Engineer: A glutamate sits on a helix in the middle of this site, with leucines and an isoleucine nearby. It belongs to a bacterial chemotaxis phosphatase CheX-like domain-containing protein, and the binder is a nanobody.

Target: MYGLKIDETLLDSVIKGTKSGLSMAEIDPVPIGASRFITANHPYSVLVSLYGEQNGQLTLNLTERAVLFLSAQLLCEEKPNTEVTEEDLDAICEIGNIVAGRYKELLKGTPFEFTAISLPALVVGASYNLYHTRGITTVSVEFEISELGVANMHDKFFTSAISLMRRSGRGA

Starting nanobody: DVQLVESGGGLVQPGGSLRLSCAASESIFRNNPMAWYRQGPGEQRELVAVIFTSGKTYYADSVKGRFTISRDNAKNMVYLLMSNLRPEDTAVYYCNRGKADPWGQGTQVTVSS

Backbone model:
């Protein structure tokens, strides 16, 4: 058998949790692809540590245009800023917190249940790959923000990803 | 289960002060930004102030410098201290975690001489 296998529980949680978390900003992102790896190709990343019986991490990776658009939507502003400000960075960190909270709700009672989240951390810079130690299950989903009207299609995308250790023998 | 309860409204003269309170269920409050909105007669509901889980605050231009939003995470409470009130601040005030259901009944603030 030659196929990529993606954990269905985490995939469902990433899709639903991301859509639910962004619905508060009146955005319904469309999932367009999934991977078992995290490659941060965009300059802004929000990292949230997940704690419980199993430890893990949430990662959001965003274009500058996505940062500006999502920030304006969260703050109910009519127009996005033209450059990223501290206010915009605060808003996308809050989005990370919201999405992490939705993951927590969706994974309750599953092998991937966690009970607490850290404060968000922000990374600004060049692209990177994120690797975890053995035993960590990762699902990364690429989303499109169809509401964001830009000439460059790549500016409409972001990733939402979760990495967690599966609790052995304790399925729902 | 009562999810959002606003209180502290009333009749006040121009230049006066009021402190609004909001009790939220843990499911609404925990790990969410909280906000105050208001709706004047014949108007749409508008954002007044936002407080993030970090404690950072943001205000509509019309209330900057006069209103202060705060939160008590231990009690799941959100507050709005309103100072130097003007007749145009007259509205029903609501708290929520964004513009999503559910909503509370709100609390009426009337600024009139």
């Amino acid at each position: 058998m030659y196929g990529l296998k993606i954990d269905e529980t985490l995939l469902d949680s990433v899709i639903k949790g991301t859509k639910s978390g962004l619905s508060m900003a009146e955005i319904d992102p469309v999932p367009i692809g999934a991977s078992r790896f995290i490659t941060a190709n965009h300059p802004y990343s929000v990292l949230v540590s997940l704690y419980g019986e199993q430890n893990g991490q949430l990662t959001l990776n965003l274009t500058e245009r996505a940062v500006l658009f999502l920030s304006a939507q969260l703050l109910c502003e009519e127009k996005p800023n033209t450059e990223v400000t501290e206010e915009d960075l605060d808003a996308i960190c809050e989005i990370g917190n919201i999405v992490a909270g939705r993951y927590k709700e969706l994974l309750k009672g599953t092998p991937f249940e966690f009970t607490a989240i850290s404060l968000p951390a922000l990374v600004v810079g060049a692209s990177y790959n994120l690797y975890h130690t053995r035993g960590i299950t990762t699902v990364s989903v690429e989303f499109e923000i169809s509401e964001l009207g830009v000439a460059n299609m790549h500016d409409k995308f972001f990733t939402s990803a979760i990495s967690l250790m599966r609790r052995s023998g304790r399925g729902a | 289960d009562v999810q959002l309860v606003e209180s502290g409204g009333g009749l006040v003269q121009p230049g006066g002060s009021l402190r609004l309170s909001c009790a939220a269920s843990e499911s609404i409050f925990r790990n969410n930004p909280m906000a105050w909105y208001r709706q004047g007669p014949g108007e749409q509901r508008e954002l007044v102030a936002v407080i993030f889980t970090s404690g950072k605050t943001y205000y509509a231009d019309s209330v900057k410098g006069r209103f202060t939003i705060s939160r008590d995470n231990a009690k799941n409470m959100v507050y709005l201290l309103m100072s130097n009130l003007r007749p145009e601040d007259t509205a029903v005030y609501y708290c929520n975690r964004g513009k999503a259901d559910p909503w509370g009944q709100g609390t009426q603030v009337t600024v009139s001489s």

How do they meet?

Analyst: Every structure and outcome here is a computed prediction, with no binding measured. Numbering runs sequentially along each chain, not by an antibody scheme. That glutamate is the target's Glu94. In the binder's CDR2, Thr53 hydrogen-bonds to it and to Asn97, while Phe52 lies against it and the target's Leu74, Leu75, Asp90 and Ala91. The binder's Lys56 and Tyr58 both engage Asp90. This design is our first reference.

Engineer: What does Arg97Tyr/Gly98Ile do in CDR3?

Analyst: It ranks about the same. Tyr97 removes a positive charge near the target's Arg102 and rests on Met24. Ile98 reaches the target's Met24 and Leu74, where glycine only grazed Met24. The extra contact brings no net gain, so the reference stays.

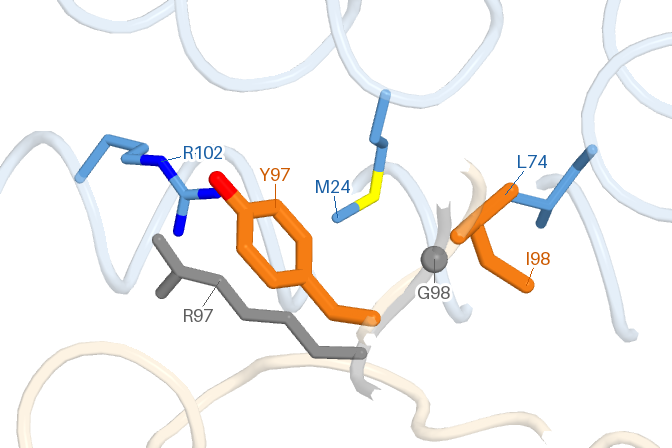
Gly98Ile and Arg97Tyr near the target's Met24, Leu74 and Arg102, with old side chains gray, new ones orange and target residues blue. Throughout, dashed lines are the polar contacts of just the one model drawn; the text counts only contacts that most of the models share.

Engineer: And Asn31Phe/Thr53Gln?

Analyst: That ranks far worse, and the nanobody has no reliable placement. In the reference, CDR1's Asn31 bonds through backbone to the target's Asn97, and Thr53 bonds to Glu94 and Asn97. A longer glutamine may not fit that tight network, though this mutant cannot separate the substitutions.

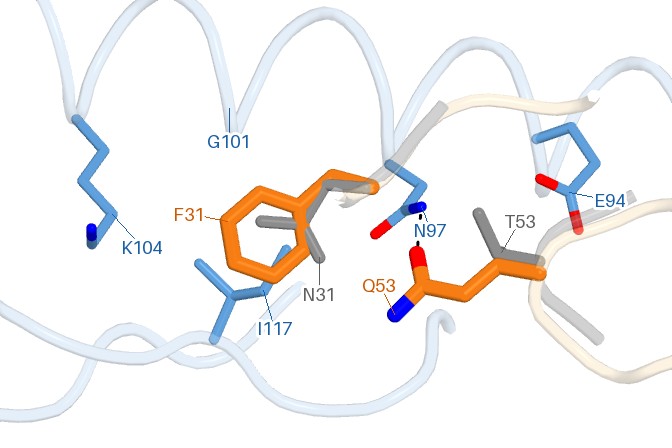
Asn31Phe and Thr53Gln with the target's Glu94, Asn97, Gly101, Lys104 and Ile117.

Engineer: How does Lys56Thr/Arg97Trp fare?

Analyst: It is predicted to be tolerated, with no real change. Thr56 still touches the target's Asp90 but forms no salt bridge. Trp97 leans on the target's Met24 and Leu74, and the binder's Asn31 picks up Gly101. Either the gains offset the loss or both matter little. Neither substitution is kept.

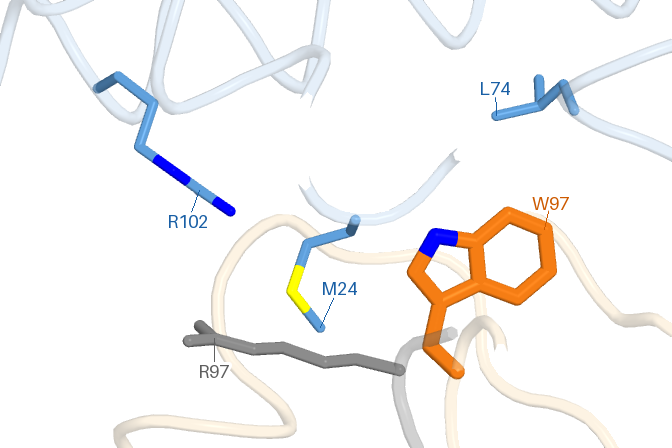
Arg97Trp beside the target's Met24, Leu74 and Arg102.

Engineer: What about Phe52Ser/Tyr58Asn?

Analyst: The pair is predicted to be very damaging, leaving the binding mode uncertain. Both CDR2 rings touch the target's Leu75, and Tyr58 also packs on Glu87 and bonds to Asp90. Small polar replacements probably leave the leucine patch uncovered.

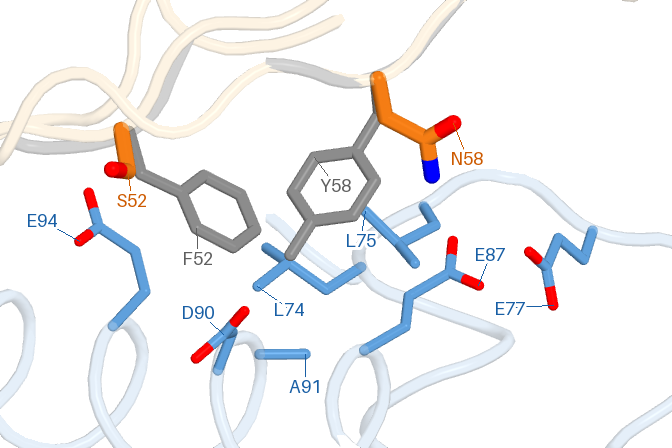
Tyr58Asn and Phe52Ser, laid onto the reference pose, with the target's Leu74, Leu75, Glu87, Asp90 and Glu94.

Engineer: Suppose we take Ser54Gly/Tyr58Leu.

Analyst: It ranks worse, without a dependable pose. Ser54 only brushes the target's Glu94, though glycine could loosen CDR2. Leucine at 58 is hydrophobic but cannot make tyrosine's hydrogen bond to the target's Asp90, which may be the cost.

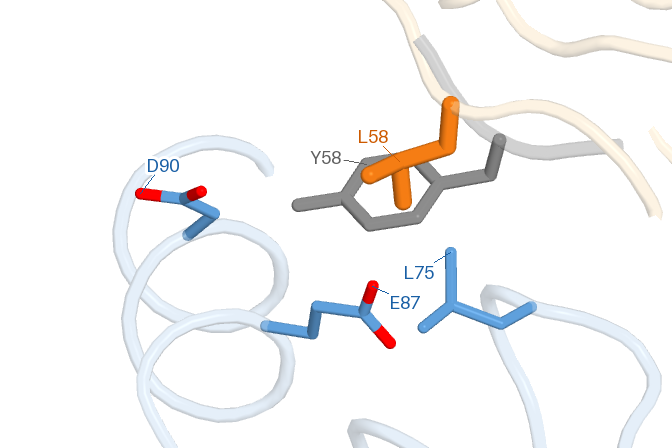
Tyr58Leu near the target's Leu75, Glu87 and Asp90.

Engineer: What happens with Phe52Leu/Lys56Arg?

Analyst: This mutant ranks far worse and cannot be placed with confidence. Arginine keeps the charge that Lys56 offers the target's Asp90, so I suspect Leu52, which lacks the broad, flat face that phenylalanine spreads from Leu74 to Glu94.

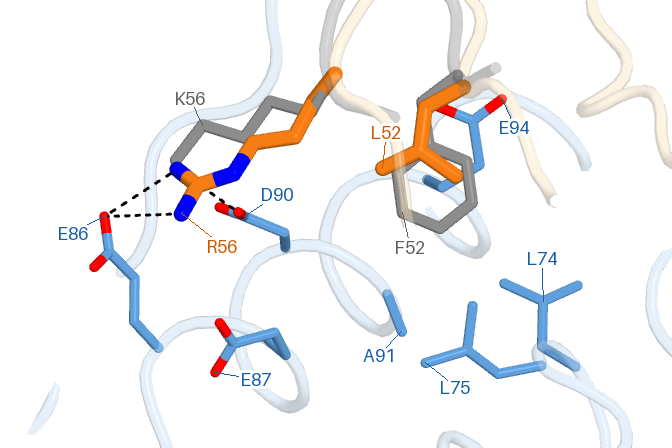
Phe52Leu and Lys56Arg with the target's Leu74, Leu75, Asp90, Ala91 and Glu94.

Engineer: And Asn32Ser/Phe52Leu?

Analyst: It is predicted to be damaging, again with no settled pose. CDR1's Asn32 only skims the target's Met24, Glu94, Asn97 and Arg102. Phe52Leu has now fallen behind with different partners, which adds to the suspicion without isolating it.

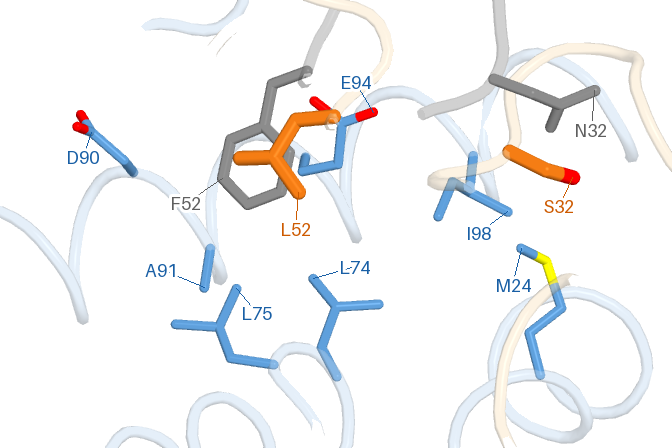
Phe52Leu and Asn32Ser among the target's Met24, Leu74, Leu75, Glu94 and Ile98.

Engineer: Where does Tyr58Arg/Arg97Tyr land?

Analyst: It ranks far worse, and its contacts are too uncertain to read. Tyr97 was tolerated earlier, which points toward Arg58. A positive charge might seem suited to the target's Glu87 and Asp90, but a flexible chain may be a poor substitute for a ring against Leu75.

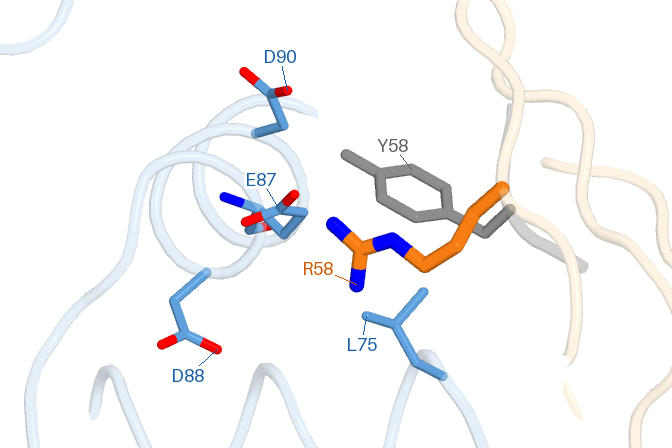
Tyr58Arg near the target's Leu75, Glu87, Asp88 and Asp90.

Engineer: How about Pro33Ala/Phe52Met?

Analyst: The prediction is strongly damaging, with no trustworthy placement. CDR1's Pro33 rests on the target's Glu94 and Ile98. Alanine offers less surface there, and methionine lacks the ring of Phe52, so both may weaken the central packing.

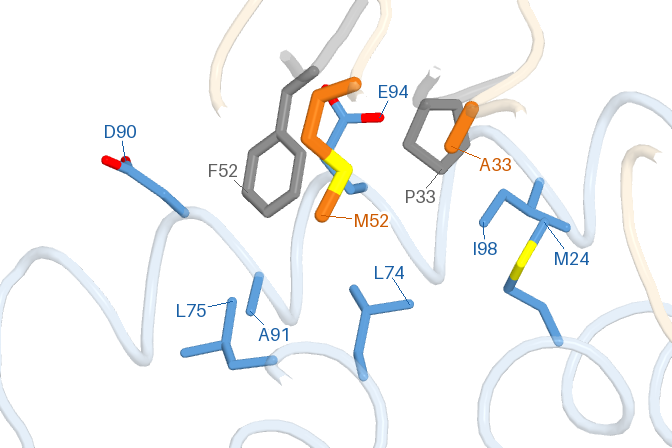
Phe52Met and Pro33Ala with the target's Met24, Leu74, Leu75, Glu94 and Ile98.

Engineer: What does Arg30Glu/Pro33Met do in CDR1?

Analyst: It ranks better and becomes the reference. Arg30 sat near the target's Lys104, a like charge, whereas Glu30 forms a salt bridge with it. Met33 keeps proline's contacts, extends to the target's Met24 and Leu74, and adds a backbone hydrogen bond to Glu94, plausibly because proline has no amide hydrogen to give. The binder's Lys99 also gains a main-chain bond with Met24. Either substitution, or both, could be responsible.

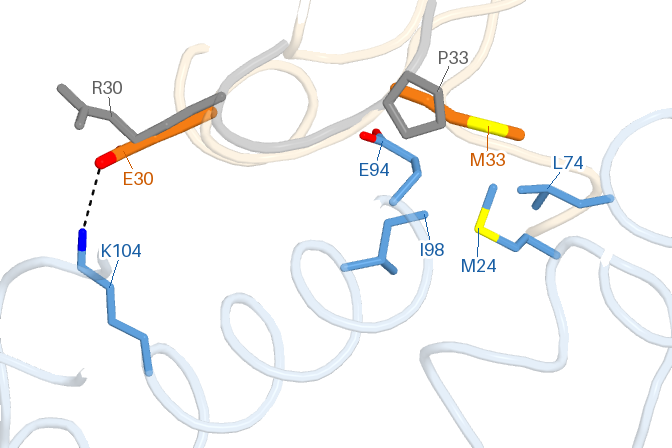
Pro33Met and Arg30Glu with the target's Met24, Leu74, Glu94, Ile98 and Lys104.

Engineer: On that reference, what of Ser27Ile/Phe52Leu/Arg97Asn?

Analyst: It ranks far worse, and the pose becomes unreliable. Ser27 in CDR1 hardly meets the target's Glu105, but the binder's Arg97 now has a salt bridge to it, which asparagine cannot make. That and the missing Phe52 ring are both candidate causes.

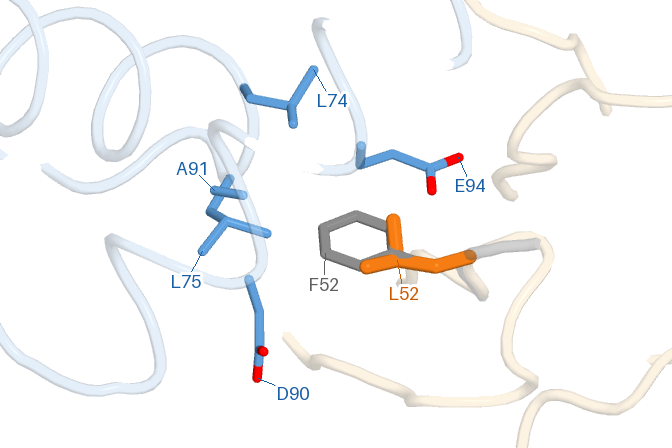
Phe52Leu, laid onto the reference pose, with the target's Leu74, Leu75, Asp90, Ala91 and Glu94.

Engineer: And Asn32Gln/Met33Lys/Gly98Met?

Analyst: These are predicted to be highly damaging together. Gln32 trades a hydrogen bond with the target's Arg102 for contact with Met24, which Met98 also touches. Lys33 loses the target's Ile98 and brings a charge to a greasy patch. The binder also loses its Glu30 salt bridge and the backbone bonds of Asn31 and Lys99, suggesting that the loops shift.

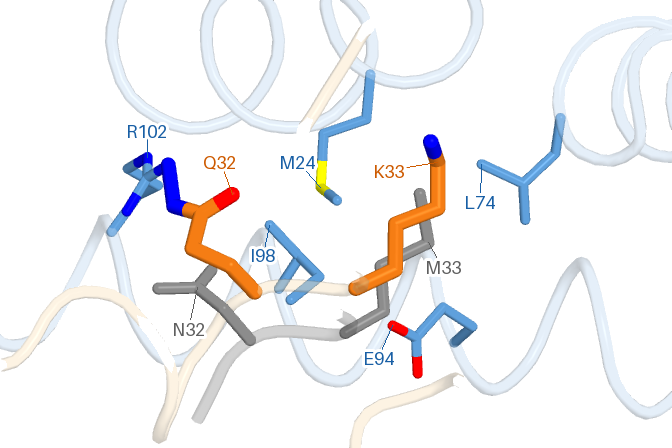
Met33Lys and Asn32Gln near the target's Met24, Leu74, Glu94, Ile98 and Arg102.

Engineer: What comes of Asn32Ser/Met33Leu/Lys56Arg?

Analyst: The mutant ranks worse. Ser32 touches the target's Met24 but gives up the Arg102 bond. Branched Leu33 keeps the target's Leu74 and Glu94 yet misses Met24, Ile98 and the backbone bond. The binder's Tyr37 gains Cys76, while Asn31 loses Asn97. Arg56 preserves the Asp90 salt bridge, so CDR1 is the likelier source of the drop.

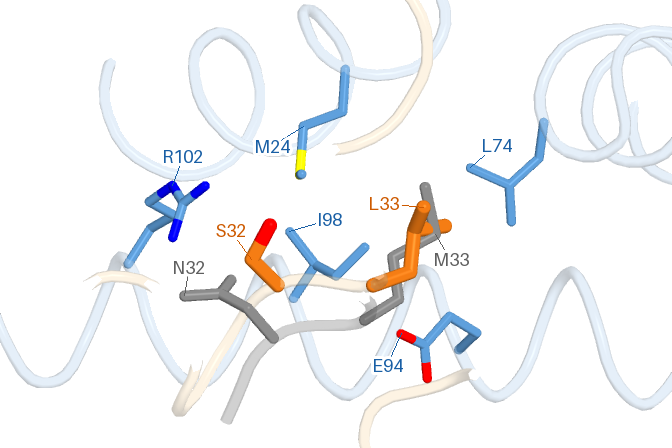
Met33Leu and Asn32Ser with the target's Met24, Leu74, Glu94, Ile98 and Arg102.

Engineer: How does Ser27Thr/Tyr58Trp compare?

Analyst: It is predicted to be damaging. Thr27 makes no lasting contact. Trp58 still packs on the target's Leu75 and Glu87 but loses the hydrogen bond to Asp90, and the binder's Phe52 comes away from Leu74, Leu75 and Ala91. The bulkier ring may disturb its neighbour.

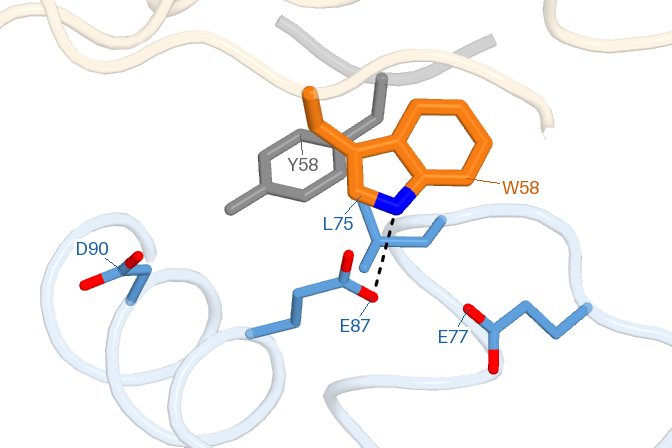
Tyr58Trp beside the target's Leu75, Glu77, Glu87 and Asp90.

Engineer: And Phe52Leu/Lys56Gly?

Analyst: That ranks far worse. Leu52 touches only the target's Asp90 and Glu94, abandoning Leu74, Leu75 and Ala91, which supports the idea that leucine is too small. Gly56 loses Asp90 altogether, and the binder's Lys99 no longer bonds to Met24.

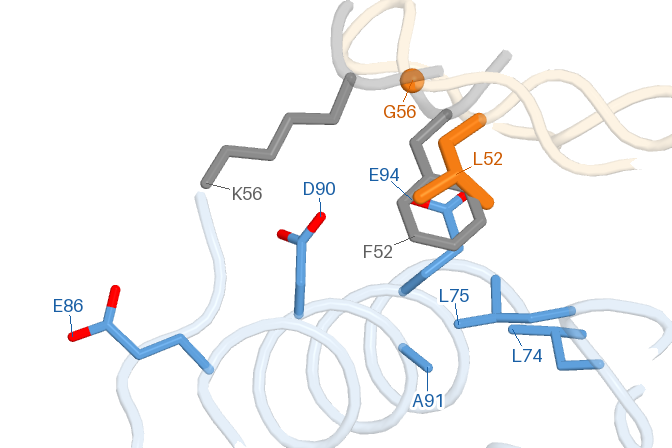
Phe52Leu and Lys56Gly with the target's Leu74, Leu75, Asp90, Ala91 and Glu94.

Engineer: What about Asn31Phe/Ser54Arg/Tyr58His?

Analyst: This is predicted to be advantageous, and all three are carried forward. Phe31 lies on the target's Gly101, Lys104 and Ile117, with a backbone bond to Arg102. Arg54 reaches the target's Pro120 and bonds to the Asp90 backbone. His58 keeps a ring on Leu75 and hydrogen-bonds to Glu87 instead of Asp90.

The binder's Glu30 swaps its salt bridge for a backbone bond to Asn97, and Met33 lets go of Glu94. The wider footprint seems to outweigh those losses, though no substitution can be credited alone. Phe31 fitting here suggests that Thr53Gln was the trouble in their earlier pairing.

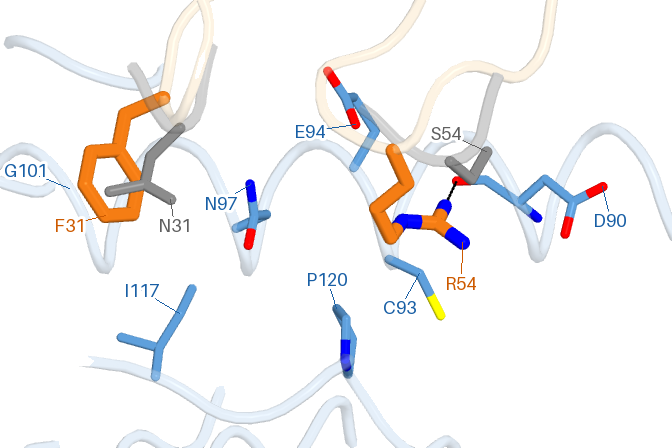
Asn31Phe and Ser54Arg with the target's Asp90, Glu94, Asn97, Gly101, Ile117 and Pro120.

Engineer: Which design is best overall?

Analyst: That one, carrying Arg30Glu/Asn31Phe/Pro33Met/Ser54Arg/Tyr58His. It ranks far better than the start, and its predicted interface is moderately confident.

Final nanobody: DVQLVESGGGLVQPGGSLRLSCAASESIFEFNMMAWYRQGPGEQRELVAVIFTRGKTHYADSVKGRFTISRDNAKNMVYLLMSNLRPEDTAVYYCNRGKADPWGQGTQVTVSS

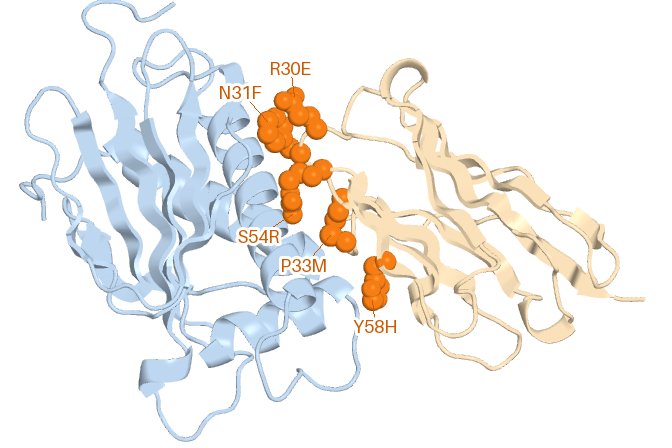
The whole final complex, with the target pale blue, the binder pale orange and side chains that differ from the start as orange spheres.

Engineer: So what does this target want from a binder?

Analyst: The predictions favor a CDR2 core with phenylalanine at 52 over the target's Leu74, Leu75 and Ala91, and a small hydrogen-bonding threonine at 53 for Glu94 and Asn97. Position 58 appears to need a modest ring, tyrosine or histidine, that touches Leu75 and bonds to a nearby acid. Arg54 and Lys56 suit the surface around Asp90, although that salt bridge may be dispensable.

In CDR1, they favor glutamate over arginine at 30, phenylalanine at 31 toward the target's Gly101 and Ile117, asparagine at 32 for Arg102, and unbranched, hydrophobic methionine at 33 for Met24 and Leu74. At the edge, the binder's framework Leu47 packs on Leu75 and Cys76, and Lys99 pairs with Glu26.

They argue against smaller side chains at 52, tryptophan or non-aromatic residues at 58, and replacing Asn32 or Met33, while extra hydrophobic bulk at 97 and 98 shows no benefit. Every mutant combines substitutions, so each preference remains an inference.